Designing an antibody Fv against a PTS transporter EIIB subunit

The target is the EIIB subunit of a PTS transporter from Pseudostreptobacillus hongkongensis, or possibly one domain of it. Its sequence is: MAMFMSDEARALLIYEGIGKKENVDSLENCSTRIRVGVNNLDIINRNLLLEAGAKDIVIVGEDGVQIVMGNKTVPVMEELKKIMK

The site spans strands bearing several acidic side chains, along with nearby loops and helices. The binder is an antibody Fv that starts as: VH: DVQLQESGPSLVKPSQTLSLTCSVTGDSITSKKRSWIRKFPGNRLEYMGYVSLGGDAYYNPSLKSRISITRDTSKNQYYLDLNSVTTEDTATYYCANYRGEYWGQGTLVTVSA VL: DIVLTQSPATLSVTPGNSVSLSCRASQSVGTKLHWYQQKSHESPRLLIKAASTRMSGIPSRFSGSGSGTDFTLSINSVETEDFGMYFCQQSRVQPPTFGGGTKLEIK

Predicted complex (target, then binder):
């Protein structure tokens, strides 16, 4: 238990790591991954995503990022949607 | 199964406002930028604008003074209003997500006196 | 606005033969160039995104190439269901713009 990090804190790190709302064209999830359509891949900050608890970060084509979050996916996504409002 | 469907009048008189609805099923309208595109007679496509995940809108500068794109997240619908139409606005209107993965079937709107 | 010039305007082909469709941008769009197919009375269908990434469910006979200003959609061994309009679209510079289209028709 290296850290107690709230789902809100994880979502804030992800929000910054994907380049904030200006860089996001789509935001979806499955049970284990947050799936982000991005405008610019070059500004993705992998270190912030890893700090948020990402188990893996998968680049899809030229405009997609999948953040593998496992069982944290749904609660973190709920917080991320609030930030994206 | 994601589906988009346009609805609205097929005939609008010059100087009036063209108003269309896009109904989305199988996906939340807030998960993607939501676009309107139109196709003129002669196969010319024009990107009209979008509403962002957070609800802000972007408009093609060629339409900026006449266009409004809004949404109602409780109905999972988004809307196009195009003011002061002329016969040059006759086109097939499509709703689509910004990345182009899903399109409605399109609706022909004729502007005629 | 970025102008996309598609050529040829019409391309007649016998099924089984291969074709290439051209899209040229008035300034660089990097790889943010996308290809759509539109058949009569249908909505546009995204075939290739980001110059070369084939969308799920699109037959492998479709491929895209290019970057910057010159782009090509290739259709290997054209089938009868491939006839229709093809449009390129750029998303690098707002507003997104479309090419004038290439009509692919049976010879």
């Amino acid at each position: 238990m290296a850290m107690f990090m709230s789902d809100e804190a994880r979502a804030l790190l992800i929000y910054e790591g994907i380049g904030k709302k200006e860089n996001v064209d789509s935001l979806e999830n499955c049970s284990t991954r947050i799936r982000v359509g991005v405008n610019n891949l070059d500004i993705i900050n992998r270190n912030l995503l890893l700090e948020a608890g990402a188990k893996d970060i998968v680049i899809v084509g030229e405009d997609g990022v999948q953040i593998v979050m496992g069982n944290k996916t749904v609660p973190v996504m709920e917080e991320l949607k609030k930030i994206m409002k | 199964d994601v589906q988009l469907q346009e609805s609205g009048p097929s005939l609008v008189k010059p100087s009036q406002t063209l108003s269309l609805t896009c109904s989305v099923t199988g996906d939340s309208i807030t998960s993607k930028k939501r676009s309107w595109i139109r196709k003129f007679p002669g196969n010319r496509l024009e990107y009209m604008g979008y509403v962002s995940l957070g609800g802000d809108a972007y408009y093609n500068p060629s339409l900026k003074s006449r266009i409004s794109i809004t949404r109602d997240t409780s109905k999972n619908q988004y809307y196009l209003d195009l003011n002061s139409v002329t016969t040059e606005d006759t086109a097939t209107y499509y709703c689509a997500n910004y990345r182009g993965e899903y399109w409605g079937q399109g609706t022909l709107v004729t502007v005629s006196a | 606005d970025i102008v996309l010039t598609q050529s040829p305007a019409t391309l007649s082909v016998t099924p089984g033969n291969s074709v290439s469709l051209s899209c040229r941008a008035s300034q660089s769009v990097g790889t943010k160039l996308h290809w759509y197919q539109q058949k009569s009375h249908e909505s546009p269908r995204l075939l290739i995104k980001a110059a070369s990434t084939r969308m799920s469910g699109i037959p492998s006979r479709f491929s895209g190439s290019g970057s910057g200003t010159d782009f090509t959609l290739s259709i290997n061994s054209v089938e009868t269901e491939d006839f229709g309009m093809y449009f390129c679209q750029q998303s690098r510079v707002q507003p997104p713009t479309f090419g004038g289209g290439t009509k692919l028709e049976i010879k």

Binder residues are marked VH or VL, and numbering runs sequentially along each chain. All structures and outcomes here are predictions from a model, and none has been checked by experiment. Each variant is built from, and compared with, the best design so far, called the parent.

What does VH R99N with VL K32H do to the starting design? The variant comes out far behind in the prediction. In the parent, VH R99 in CDR-H3 forms salt bridges with target D25 and D63 and a hydrogen bond to the D63 backbone, while VL K32 in CDR-L1 bonds to the backbone of target N39. The model cannot place the variant reliably. Losing a positive charge between the aspartates is a plausible cause, though the histidine may contribute.

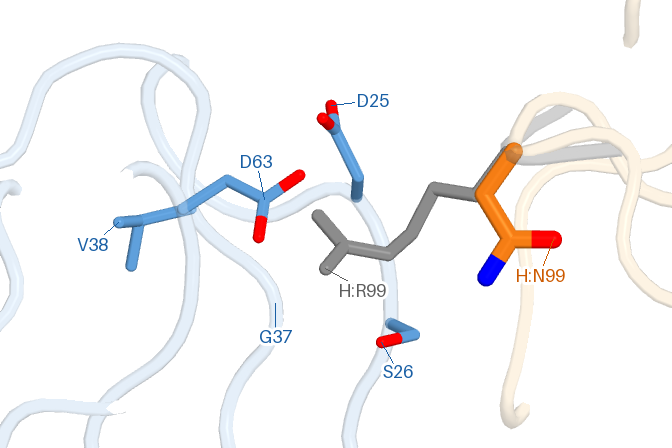
VH R99N overlaid on the parent's pose near target D25 and D63, with the old side chain gray, the new one orange and target residues blue. In every panel, a dashed line is a polar contact in that particular model; the text goes by what most predictions agree on, which may be fewer bonds.

How does VH G54A in CDR-H2 fare? It finishes about level with the parent and is not kept. The glycine only grazes target M84 and K85, and the added methyl group rests against K85. This small contact at the end of the target chain seems to add little.

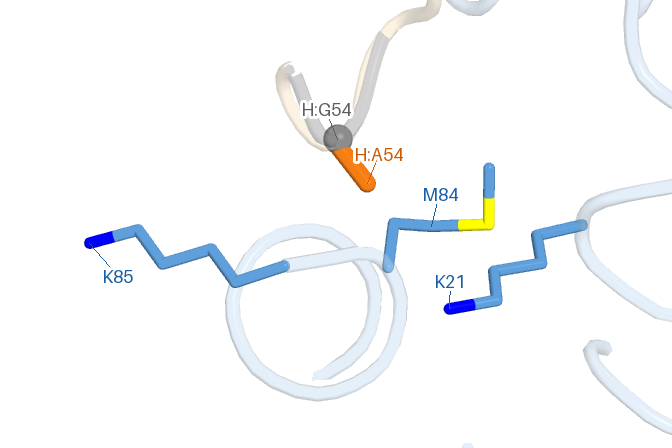
VH G54A beside target K21, M84 and K85.

What follows from VH K32R in CDR-H1? By the model, binding is about as likely as before, so the parent stays. Lysine and arginine both lie against target S26 and form a salt bridge with target E28, which suggests that either long, positive side chain can serve here. VH R99 also picks up contact with target G37, to no evident benefit.

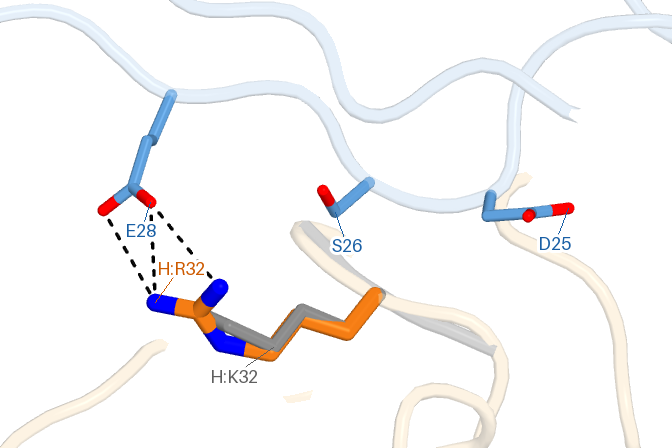
VH K32R with target D25, S26 and E28.

What if VH K32R/R99M is combined with VL A50K? This variant is far less likely to bind, by the model, and has no dependable predicted structure on the target. Since VH K32R is neutral alone, suspicion falls on the other replacements. Methionine is long but cannot form the salt bridges of VH R99 with target D25 and D63. VL A50 in CDR-L2 sits against target E62, where lysine offers a complementary charge but may lack room.

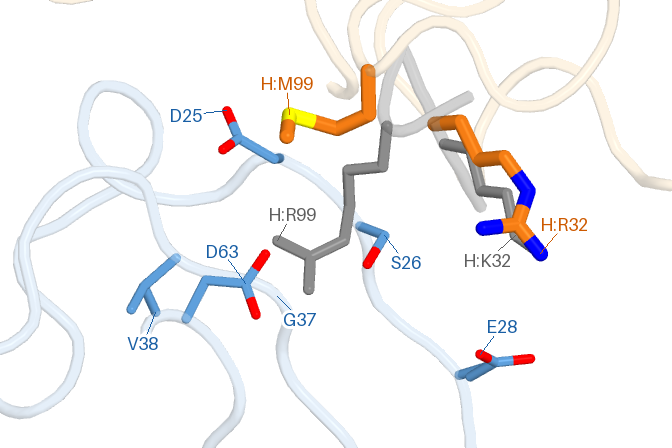
VH K32R/R99M near target D25, E28 and D63.

Where does VH K32E/L53F with VL A50L land? It lands far behind the parent in the prediction, with its placement uncertain. Glutamate at VH 32 would face target E28, turning attraction into repulsion. VH L53 in CDR-H2 normally nestles against target S26, L27 and M84, and phenylalanine could crowd that patch, as leucine at VL 50 could crowd target E62. These possible costs cannot be separated.

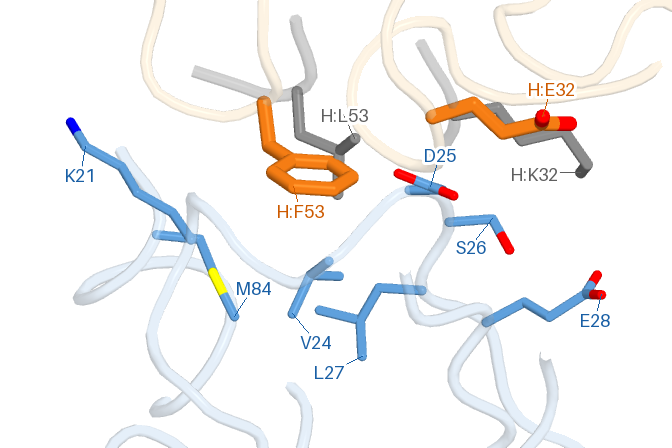
VH K32E/L53F among target S26, L27, E28 and M84.

How does the model treat VH L53N/Y98R/R99N? It finds the variant much less likely to bind and settles on no convincing complex. The replacements put a polar group where leucine meets target L27 and M84, remove the ring that lies against target D25, and take away the arginine that bridges D25 and D63. A new arginine next door at VH 98 apparently cannot make up for all that.

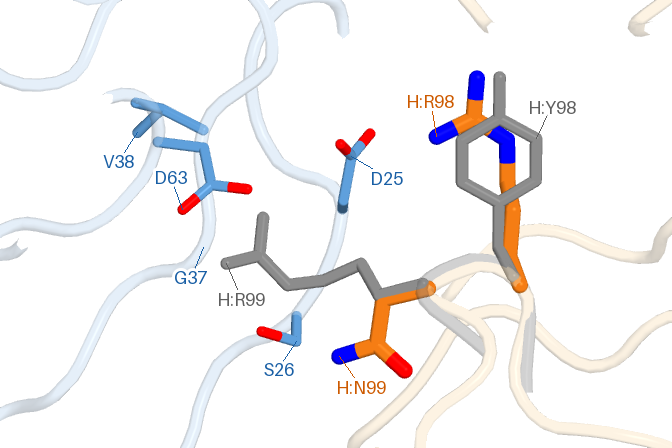
VH Y98R/R99N overlaid on the parent's pose near target D25, G37 and D63.

What comes of VH K32R/L53I? The prediction is essentially unchanged, and the starting design remains the parent. VH R32 keeps the contacts with target S26 and E28. Isoleucine, which branches closer to the backbone than leucine, still meets target S26 and M84 but exchanges L27 for V24. In this setting the trade looks even.

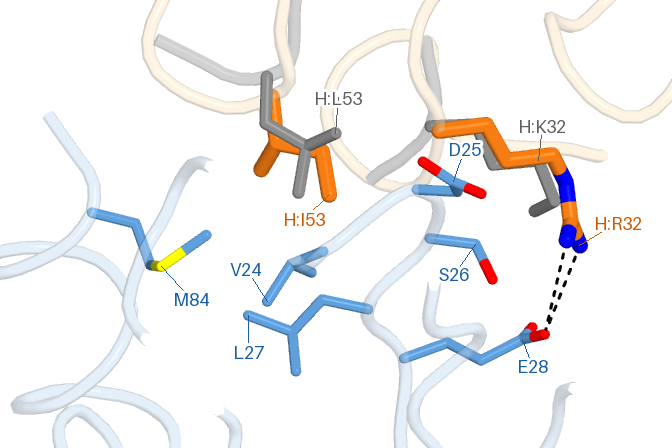
VH K32R/L53I with target V24, S26, L27, E28 and M84.

And VH S31N/K32R with VL V93N? This variant comes out ahead in the prediction and becomes the parent, carrying all three replacements forward. VH N31 preserves the backbone-to-backbone hydrogen bond with target L27, and its amide, reaching farther than the serine hydroxyl, adds a hydrogen bond to target K81 on a helix. VH R32 holds the bridge to target E28, VH R99 gains contact with target G37, and VL 93 has no lasting contact before or after. The bond to K81 is an attractive explanation, but no variant isolates it.

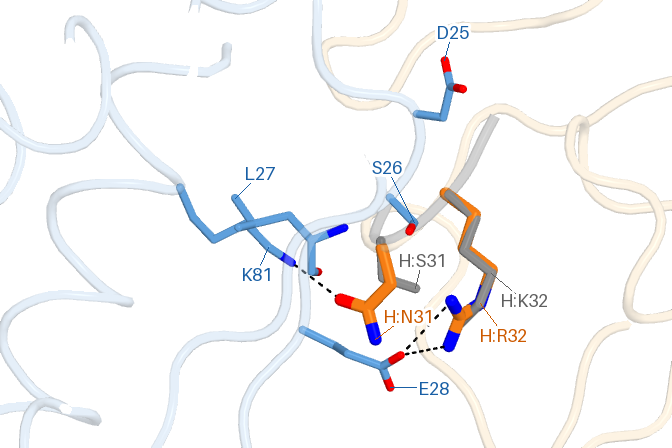
VH S31N/K32R near target L27, E28 and K81.

What is the effect of VH R32S with VL S52H? Predicted binding falls far behind that of the new parent. Serine at VH 32 still touches target S26, but it is short and uncharged, and the salt bridge with target E28 disappears. VH R99 also loses its bridge to target D25 and its contact with G37, while VL H52 merely brushes target E62. The lost charge pairs probably account for much of the drop.

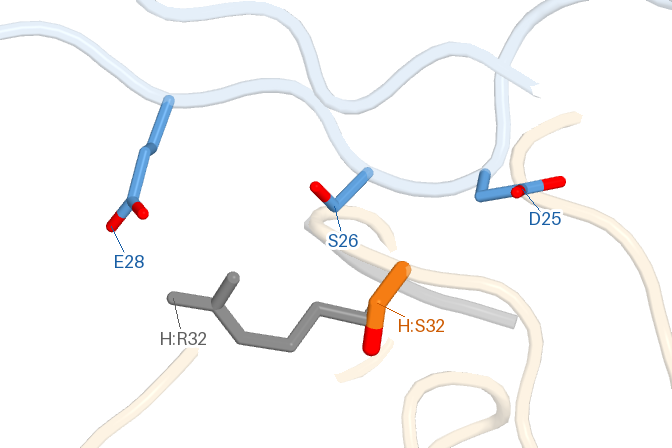
VH R32S beside target D25, S26 and E28.

How about VH R32G/K33F? The model rates it far less likely to bind and cannot give it a trustworthy position. In the parent, VH K33 lies along target D25, pairing with it through both a backbone hydrogen bond and a salt bridge. Phenylalanine cannot supply that charge, and glycine at VH 32 gives up the bridge to target E28 and may loosen CDR-H1 as well.

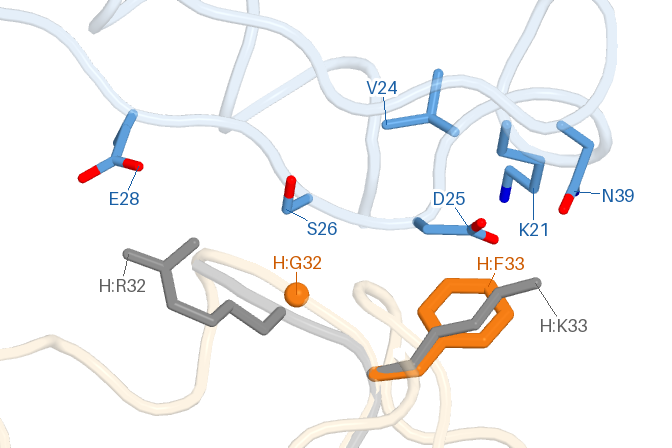
VH R32G/K33F overlaid on the parent's pose near target D25, S26 and E28.

What happens with VH N31Y/K33Y/Y98E? It trails the parent by a wide margin in the prediction. No reliable complex emerges, so the old contacts are the only guide. Target D25 would lose its positive partner, VH K33, and find a glutamate in place of the neighbouring VH Y98 ring. Tyrosine at VH 31 may also be too bulky to reproduce the asparagine's bond to target K81.

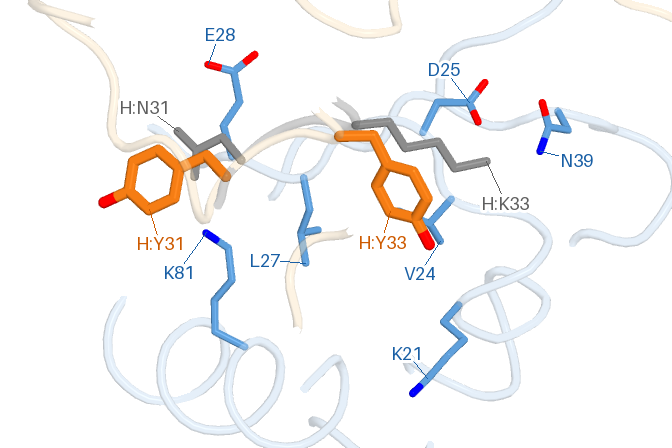
VH N31Y/K33Y overlaid on the parent's pose near target D25, L27 and K81.

What does VH L53I do alone in the current parent? The variant is more likely to bind, by the model, and takes over as parent. Isoleucine again trades target L27 for V24 while keeping S26 and M84, and VL K32 gains a further hydrogen bond with target N39. The same replacement makes no real difference when paired only with VH K32R, so its value seems to depend on VH N31, VL N93 or both.

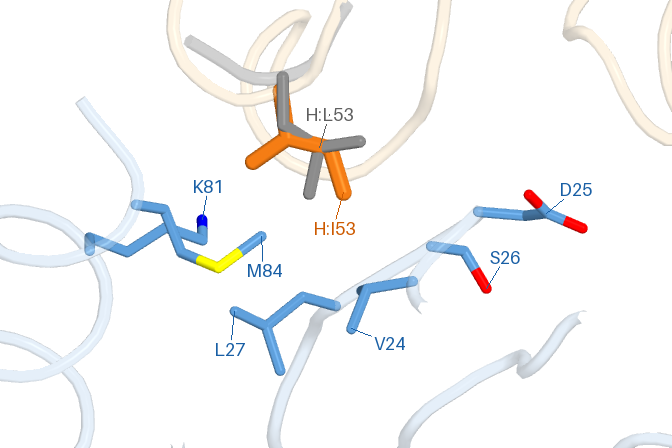
VH L53I among target V24, S26, L27 and M84.

How does VH N31S/R32K/G54S compare? It comes out far behind in the prediction. With the starting residues back at VH 31 and 32, the backbone bond to target L27 and the bridge to E28 survive, but the asparagine's bond to K81 and its close fit against L27 and E28 are gone. VH T30 loses the hydrogen bonds it makes to target K81 in the parent, and VH R99 loses its bridge to target D25. VH S54 only skims target K21, M84 and K85. Letting go of K81 is likely part of the cost.

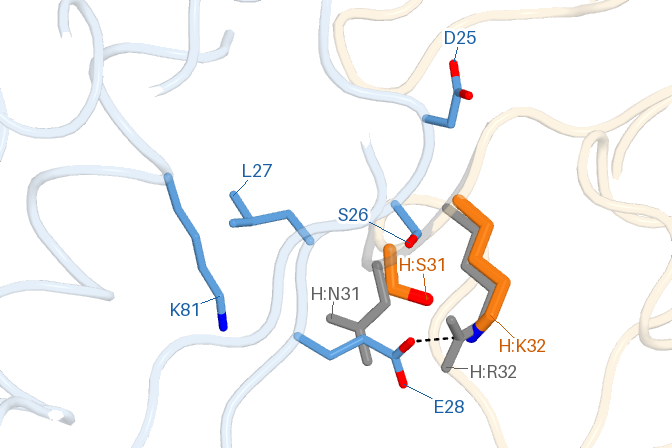
VH N31S/R32K with target L27, E28 and K81.

What results from VH N31D/I53V/G54A? By the model, binding becomes much less likely. This is despite new salt bridges from VH D31 to target K81 and from VH D56 to target K21, which VH A54 also touches. The smaller valine at VH 53 keeps target M84 but no longer reaches V24 or S26, and VH T30 again loses its bonds to K81. Added charge pairs, it seems, need not repay lost packing and hydrogen bonds.

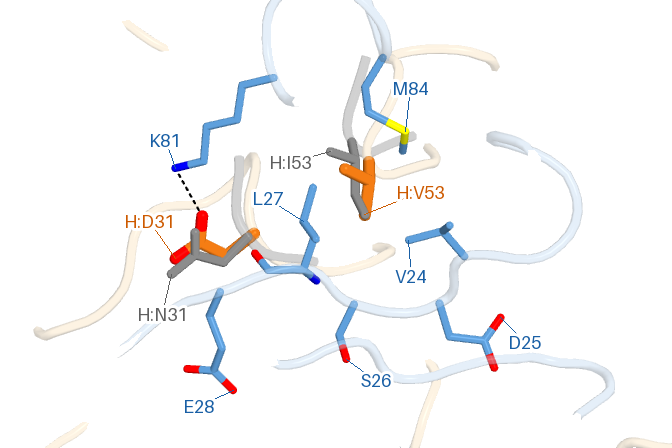
VH N31D/I53V near target V24, S26, K81 and M84.

Where does VH R32Y/G54L/R99H stand? The prediction puts it far behind, without a well-defined arrangement on the target. Tyrosine and a mostly neutral histidine displace the arginines that pair with target E28, D25 and D63, which probably leaves the acidic strands poorly matched. Leucine at VH 54 also adds bulk near target M84 and K85, with an effect that is unknown in isolation.

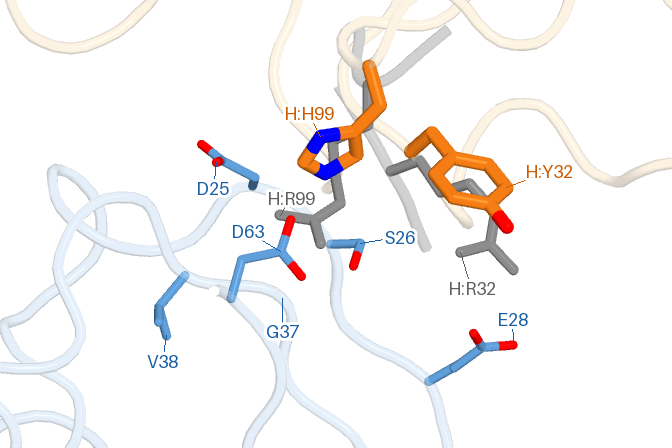
VH R32Y/R99H with target D25, E28 and D63.

What about VL K32N by itself? It comes out behind in the prediction and is not kept. The parent's lysine lies against target N39 and hydrogen bonds to both its side chain and its backbone. The shorter asparagine retains only the side-chain bond. VH R99 gains a bond to the backbone of target V38, but this apparently does not offset losing the lysine's reach or charge.

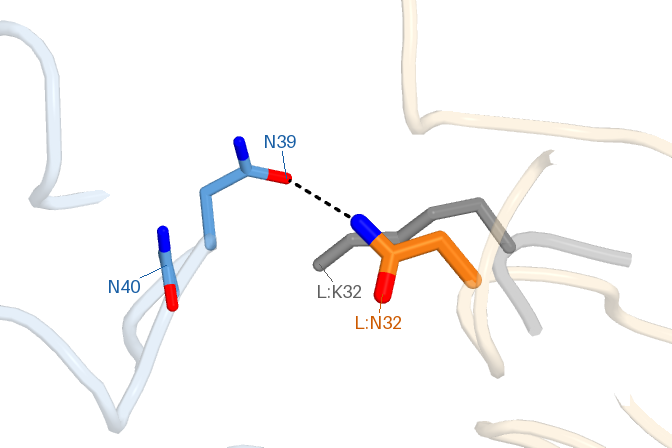
VL K32N beside target N39 and N40.

How does VH S52G with VL Q94L turn out? The model puts it ahead, and both replacements are kept. Neither position, in CDR-H2 and CDR-L3 respectively, touches the target consistently before or after, so the contacts do not explain the gain. Glycine might alter how the loop presents the adjacent VH I53, but that is conjecture, and either replacement could be responsible.

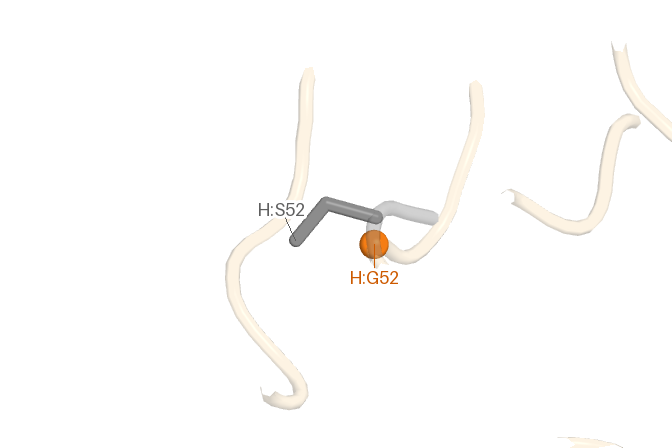
VH S52G, with no target residue near enough to be drawn.

That variant is the best design overall, far ahead of the start in the prediction and with a confidently modelled interface. It carries VH S31N/K32R/S52G/L53I and VL V93N/Q94L: VH: DVQLQESGPSLVKPSQTLSLTCSVTGDSITNRKRSWIRKFPGNRLEYMGYVGIGGDAYYNPSLKSRISITRDTSKNQYYLDLNSVTTEDTATYYCANYRGEYWGQGTLVTVSA VL: DIVLTQSPATLSVTPGNSVSLSCRASQSVGTKLHWYQQKSHESPRLLIKAASTRMSGIPSRFSGSGSGTDFTLSINSVETEDFGMYFCQQSRNLPPTFGGGTKLEIK

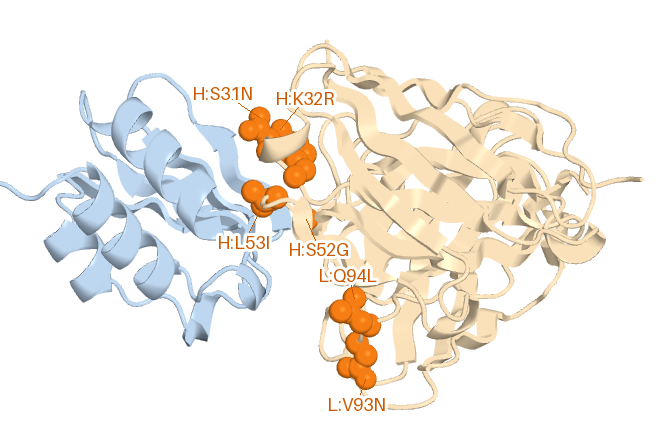
The final complex, with the target pale blue, the binder pale orange and side chains that differ from the start as orange spheres.

Against this target, the predictions favor long, positive side chains facing the acidic strands: arginine at VH 99 for target D25 and D63, lysine at VH 33 for D25, and arginine or lysine at VH 32 for E28. VL K49 adds a bridge to target D63, VH Y98 rests against D25, and the backbones of VH 31 and 33 pair with target L27 and D25. Around that core, the predictions favor asparagine at VH 31 alongside VH T30 for hydrogen bonds to target K81, isoleucine at VH 53 for the patch around target V24 and M84, and lysine at VL 32 to reach target N39. Of these, only VH I53 and VL K32 owe their advantage to single-replacement comparisons.

The predictions disfavor removing or reversing the positive charge at VH 32, 33 or 99, and making VH 53 smaller, polar or aromatic, though each of those changes comes with other replacements. They also suggest that a new salt bridge is a poor trade if it costs close packing or the hydrogen bonds around target K81.